The target is antibiotic biosynthesis monooxygenase from Pseudomonadaceae.

Target sequence: MSPSAIAIVRVQAFPGQGSALGAHLNELLDQVRQQPGCQSGELRALAADRWQVQTRWASQADLEAHLSGSKAQQWLGRLGCGELAQGLEFESRSAD

Starting minibinder sequence: SSFKERLRAKFKAKVREKFPDRAEEIFKKVDEFLADVPDNPTDLRALTEGFIEKFADLPALLYYYFVAVVLSVKNQ

In silico complex, binder last:
Amino acid sequence: MSPSAIAIVRVQAFPGQGSALGAHLNELLDQVRQQPGCQSGELRALAADRWQVQTRWASQADLEAHLSGSKAQQWLGRLGCGELAQGLEFESRSAD
Amino acid sequence: SSFKERLRAKFKAKVREKFPDRAEEIFKKVDEFLADVPDNPTDLRALTEGFIEKFADLPALLYYYFVAVVLSVKNQ
């Protein structure tokens, strides 16, 4: 049985756009929490223009399935063009 | 150094850190992908989407590291 997994995404907003970014990330999290295997999702303000999204998954396989899904890839495309955010950090690890 | 070369160097470093057992395999694919990319691309969404499409058989975590590096290089 695979160990549970944690994904952490830190997102840097453009100056003055922290609240707008936060609203977008809340919308994303509402969708993510409905994904198979998602156990929790939290959004935390790290600074006025920087957010952290933390999700916990029943298994690494559930996390991988989510990351490969069309909704996650749509969000990733939006992030990669630099329209939603100017910076991104991603970590994943086993939760024991 | 160009955007492409900074992206190549930083992304390969991240791949070696996170996927050491597959690093050489992934490096070859990255070099092949980047061969057709301009030294200083202007359409970063197309770059990101092209990477995801080309490497659909690789772990999805790789896409997220790629985007993080793209944004990091863009803002240098």

All structures here are computed, and each change in binding reflects how a structure prediction model rates the variant's interface, not a measurement.

The first step mutates the binder's fourth helix, Tyr64→Val, and predicted affinity rises sharply. Valine meets the same hydrophobic patch as tyrosine did, formed by target Leu67, Leu76 and Phe90. The gains lie elsewhere: binder Thr48 reaches target Gly80, while binder Tyr63 touches target Gln73 and hydrogen-bonds to the backbone of target Gly77. The smaller side chain may let the binder settle differently. This variant becomes the running best.

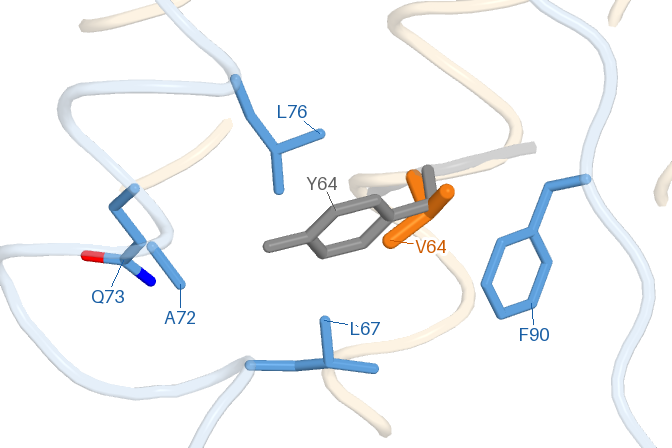
Tyr64→Val beside target Leu67, Leu76 and Phe90, with the old side chain in gray, the new one in orange and target residues in blue. Only one of the repeated predictions is pictured each time, with dashes for its possible hydrogen bonds; the text goes by what most predictions agree on, which may be fewer bonds.

Leu44→Met/Val67→Tyr ranks worse than the running best. Binder position 44, in the third helix, loses its contact with target Cys81. The new tyrosine hydrogen-bonds to the backbone of target Leu76 and Gly80 but gives up valine's contact with target Leu79, and the recently gained Thr48 contact and Tyr63 hydrogen bond of the binder disappear. The ring may be too bulky here, although neither mutation is tested alone.

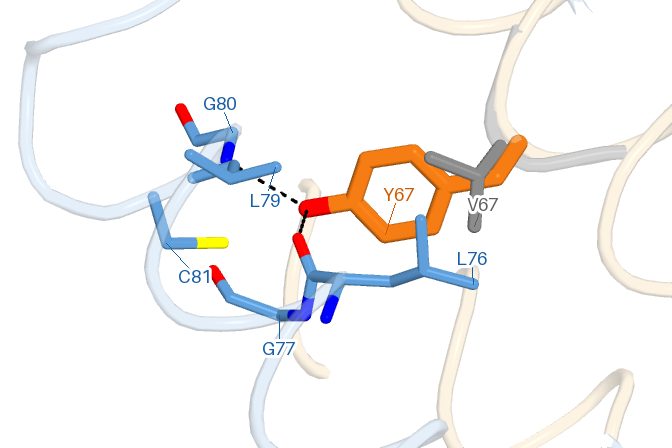
Val67→Tyr with target Leu76, Leu79 and Gly80.

With Leu61→Asp/Tyr65→Val, predicted affinity falls steeply. Both original side chains lie against target Phe90. Aspartate keeps that contact but loses target Leu67, and valine makes no consistent contact at all. A charge on a hydrophobic surface and the removal of an aromatic partner are both plausible costs.

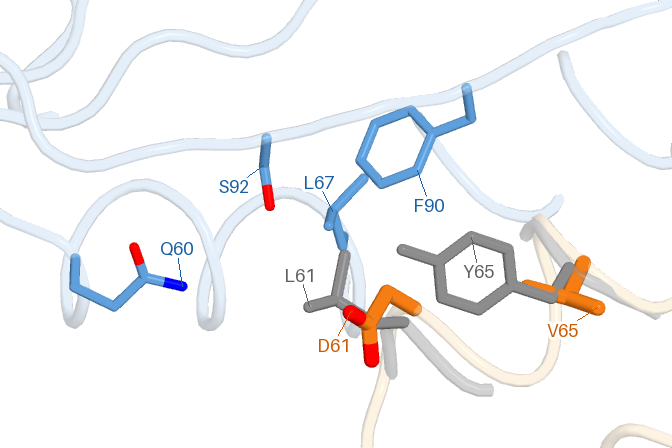
Leu61→Asp/Tyr65→Val with target Leu67, Phe90 and Ser92.

Leu44→Tyr/Leu61→Met gives a better predicted binder. Tyrosine only grazes target Gly80 and Cys81, whereas methionine retains leucine's contacts with target Leu67 and Phe90 and extends to target Leu63 and Ser92. A flexible nonpolar chain seems well suited to this surface, though the pair shares the credit. Both mutations are carried forward.

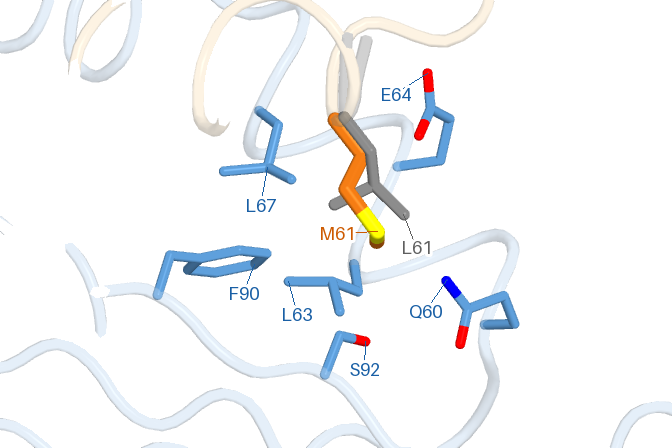
Leu61→Met among target Leu63, Leu67, Phe90 and Ser92.

The next step, Thr48→Ser/Ala60→Tyr, ranks far worse. In the running best, binder Thr48 rests on target Gly80, and binder Ala60 sits against target Leu67 and Ser68 while its backbone hydrogen-bonds to target Glu64. The variant cannot be placed reliably on the target, so its contacts are unknown. Crowding by tyrosine in alanine's small space is one reasonable guess.

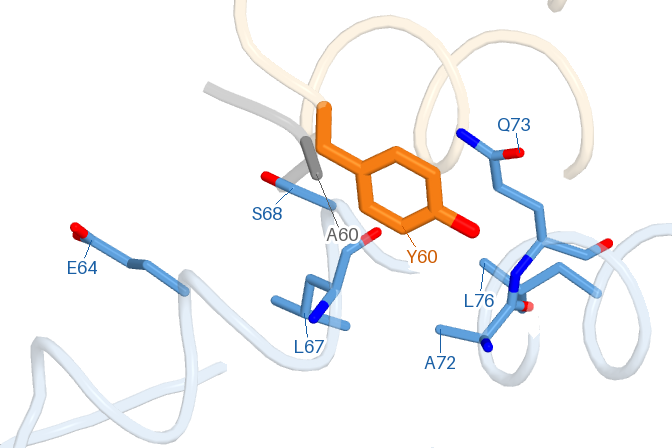
Ala60→Tyr with target Glu64, Leu67 and Ser68.

Arg45→Lys, in the binder's third helix, leaves predicted affinity about the same. Lysine still lies against target Cys81 but lacks arginine's salt bridge to target Glu83, which suggests that the bridge contributes little. The running best keeps arginine.

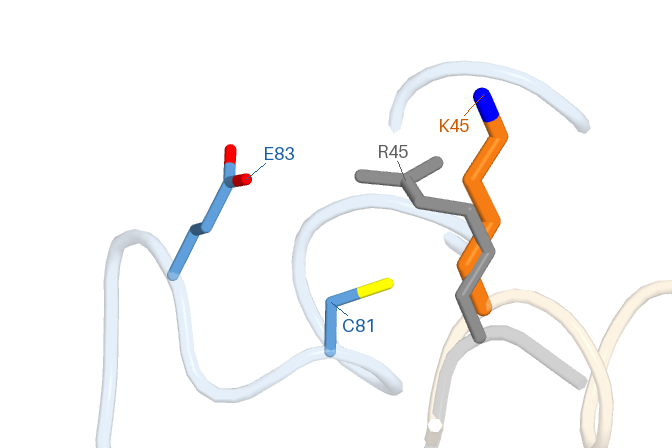
Arg45→Lys beside target Cys81 and Glu83.

Pro59→Asn/Val67→Met is predicted to impair binding severely. Binder position 59, in the loop before the fourth helix, only brushes target Glu64 with either residue. Methionine exchanges valine's contacts with target Leu79, Gly80 and Leu88 for one with target Leu76. The hydrogen bond from binder Ala60 to target Glu64 also goes, along with the binder's Arg45 salt bridge and Thr48 contact, so the disturbance appears to spread across the interface.

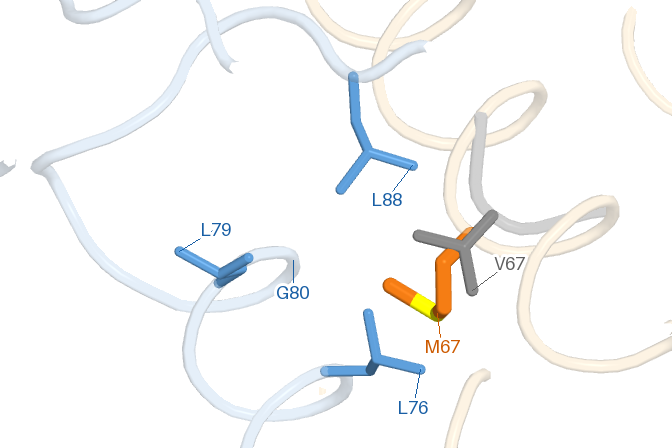
Val67→Met with target Leu76, Leu79, Gly80 and Leu88.

Pro59→Asn/Leu71→Asn makes a much poorer predicted binder. Binder Leu71 touches target Leu79, Gln86 and Gly87; asparagine instead meets target Gly80, Gly87 and Leu88 and hydrogen-bonds to the backbone of that Gly80. The polar bond may be a poor trade for leucine's nonpolar surface. However, binder Ala60 again loses its hydrogen bond, so the loop mutation is also a suspect.

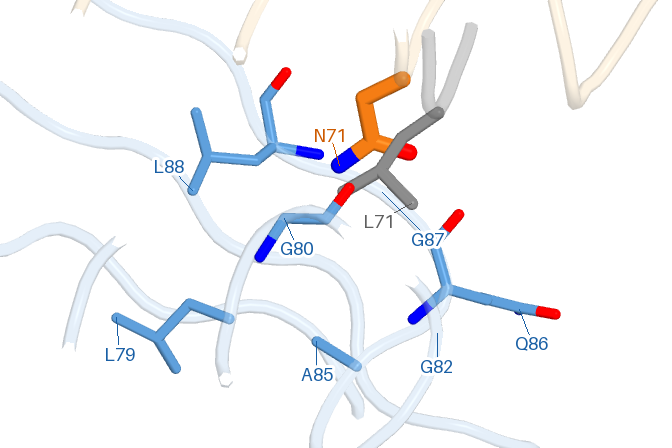
Leu71→Asn among target Leu79, Gly80, Gln86, Gly87 and Leu88.

Predicted affinity is lower with Pro59→Gln alone. Glutamine, like proline, hardly reaches target Glu64, yet neighboring binder Ala60 loses both its hydrogen bond to that glutamate and its contact with target Ser68. Every variant lacking this proline has lost the bond. The rigid ring probably holds the start of the helix in position, so a residue can matter while making almost no contact.

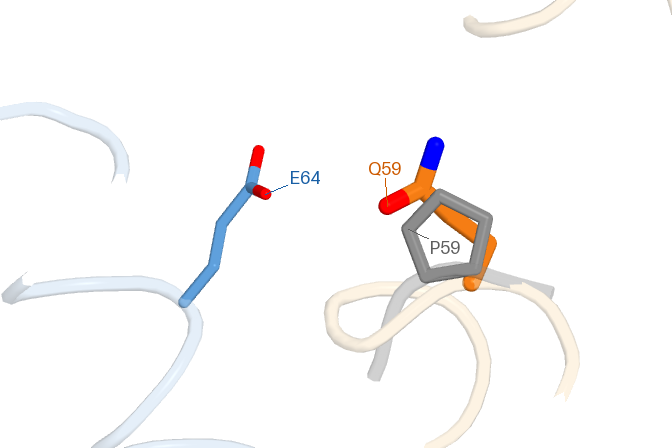
Pro59→Gln beside target Glu64.

Arg45→Leu ranks worse. Leucine preserves the contact with target Cys81 but cannot pair with target Glu83. Some contacts form elsewhere, while binder Thr48 leaves target Gly80 and binder Met61 leaves target Leu67 and Ser92. Because lysine loses the salt bridge at no evident cost, the likelier explanation is a preference for a long, positively charged side chain.

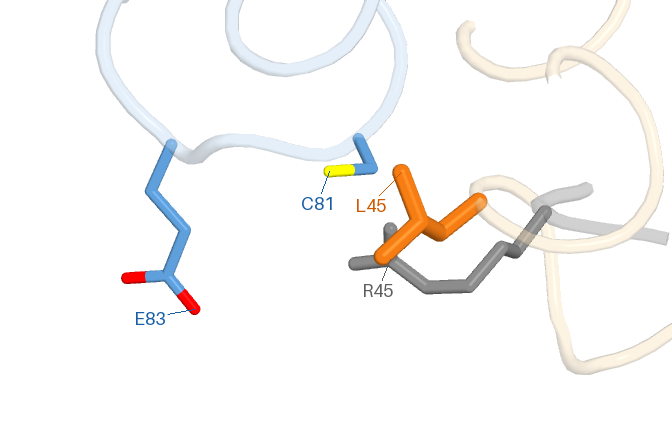
Arg45→Leu with target Cys81 and Glu83.

With Thr48→Ile/Val64→Tyr, predicted affinity is higher, and the variant becomes the running best. Isoleucine covers target Gly80 as threonine did, but with a wholly nonpolar side chain. The restored tyrosine contacts target Leu67, Leu76 and Phe90 and now also hydrogen-bonds to the backbone of target Leu67. Binder Ile52 reaches target Gln73 and binder Lys74 bonds to the backbone of target Gly80, although binder Met61 loses some of its reach. Since valine ranked far better than tyrosine in the first step, either isoleucine outweighs a cost of the ring or the changed surroundings now accommodate it.

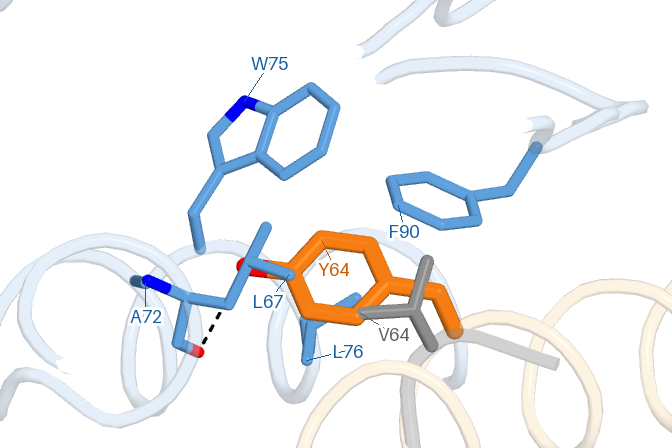
Val64→Tyr among target Leu67, Trp75, Leu76 and Phe90.

Ala60→Arg is predicted to impair binding greatly. Arginine touches target Glu64 and Ser68 and hydrogen-bonds to the serine, but alanine's backbone bond to the glutamate and its contact with target Leu67 are gone. Binder Tyr64 loses its hydrogen bond too. Together with the earlier tyrosine substitution, this suggests that binder position 60 must stay small for its backbone to approach the target.

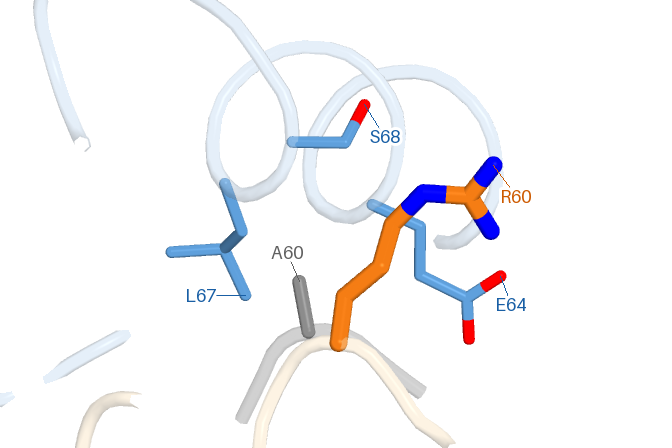
Ala60→Arg with target Glu64, Leu67 and Ser68.

For Ile52→Met/Tyr64→Lys, predicted affinity is far lower. The modelled complex is too uncertain to show what replaces isoleucine's contact with target Gln73 or tyrosine's with target Leu67, Leu76 and Phe90. Burying lysine's charge in that hydrophobic patch would be costly, though methionine may contribute as well.

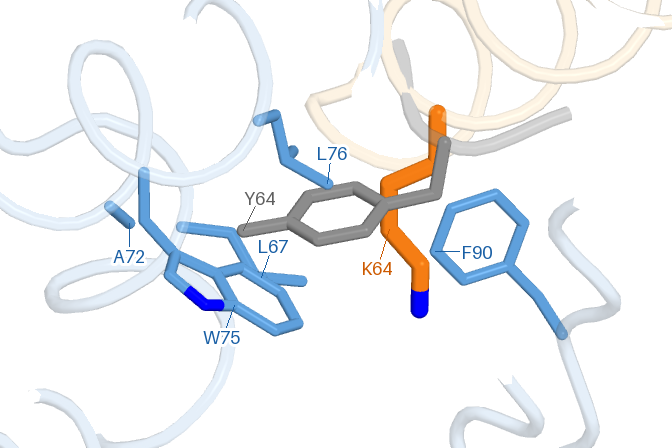
Tyr64→Lys with target Leu67, Leu76 and Phe90.

Tyr65→Ile ranks far worse. Tyrosine lies against target Phe90, whereas isoleucine, like valine before it, finds no lasting partner. This time the mutation stands alone, and it suggests that hydrophobicity is not enough: a short, branched side chain seems to lack the reach and flat face of the ring.

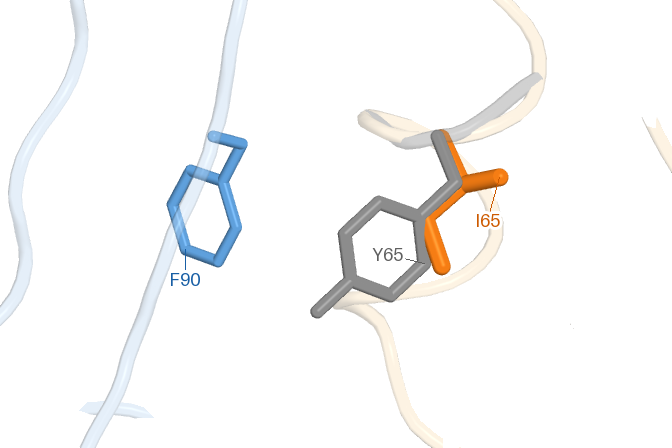
Tyr65→Ile beside target Phe90.

Arg45→Pro yields a poorer predicted binder. The contact with target Cys81 survives, but the salt bridge is lost, binder Tyr63 parts from target Ser68, and binder Lys74 no longer bonds to target Gly80. Like leucine, proline removes a long, positive side chain, and it may also strain the helix.

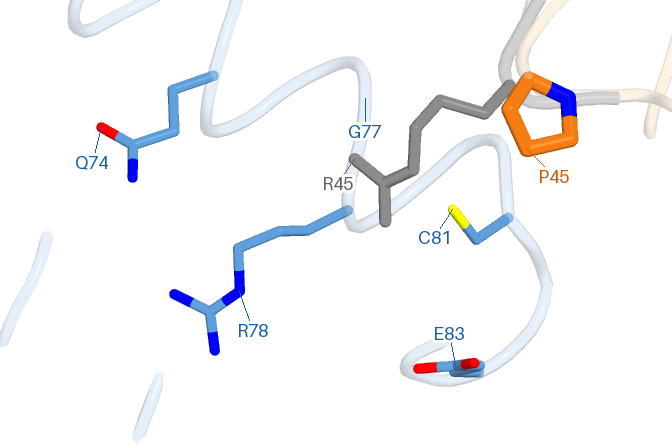
Arg45→Pro with target Gly77, Arg78, Cys81 and Glu83.

With Val67→Met on its own, predicted affinity falls sharply. Methionine keeps valine's contacts with target Leu76 and Leu88 and adds target Leu79 and Gly80. Meanwhile, binder Ile48 and Lys74 both lose hold of target Gly80, and binder Tyr63 leaves target Leu76. As with tyrosine at this position, a larger side chain appears to make its own contacts at its neighbors' expense.

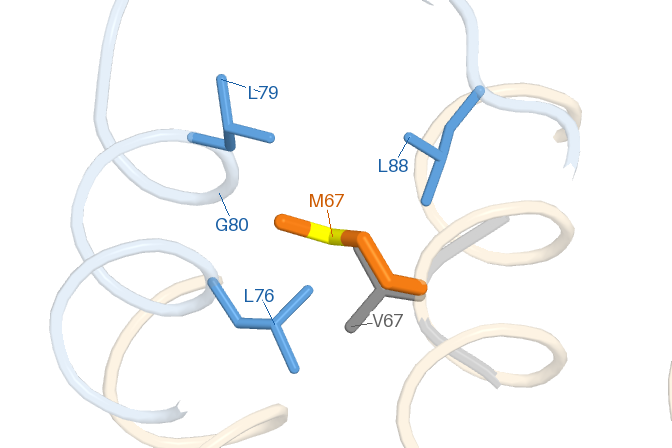
Val67→Met among target Leu76, Leu79, Gly80 and Leu88.

The best design overall carries Leu44→Tyr/Thr48→Ile/Leu61→Met, with binder position 64 back at its original tyrosine. It ranks far better than the starting design, and its interface is predicted with confidence.

Final sequence: SSFKERLRAKFKAKVREKFPDRAEEIFKKVDEFLADVPDNPTDYRALIEGFIEKFADLPAMLYYYFVAVVLSVKNQ

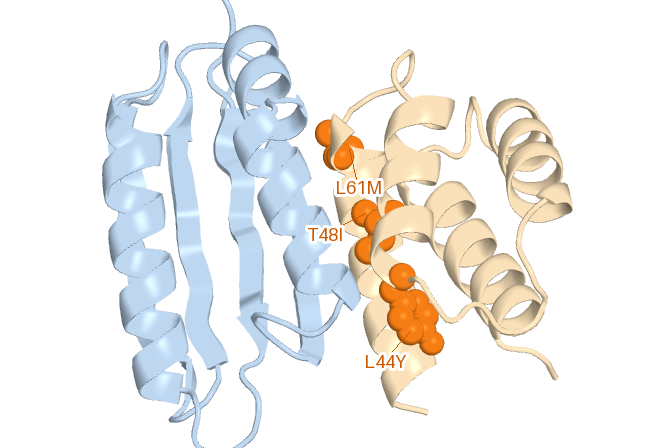
The final complex, with the target in pale blue, the binder in pale orange and side chains that differ from the start as orange spheres.

The predictions favor a binder that lays its fourth helix across target Leu67, Leu76, Leu88 and Phe90. On that helix they prefer a small residue at 60, a nonpolar chain such as methionine at 61, an aromatic ring at 65 and compact valine at 67. Binder position 64 takes valine or tyrosine, apparently depending on its surroundings. Proline at binder position 59 seems to support the backbone hydrogen bond to target Glu64, and the third helix does best with arginine or lysine at 45. Binder Tyr44, Ile48, Met61 and Leu71 are favored on the evidence of paired mutations only.

The predictions disfavor bulk at binder positions 60 and 67, short branched side chains at 65, loss of the loop proline and, less certainly, charge at 61 or 64. An added contact or hydrogen bond is no assurance of higher predicted affinity, particularly when neighboring residues lose theirs.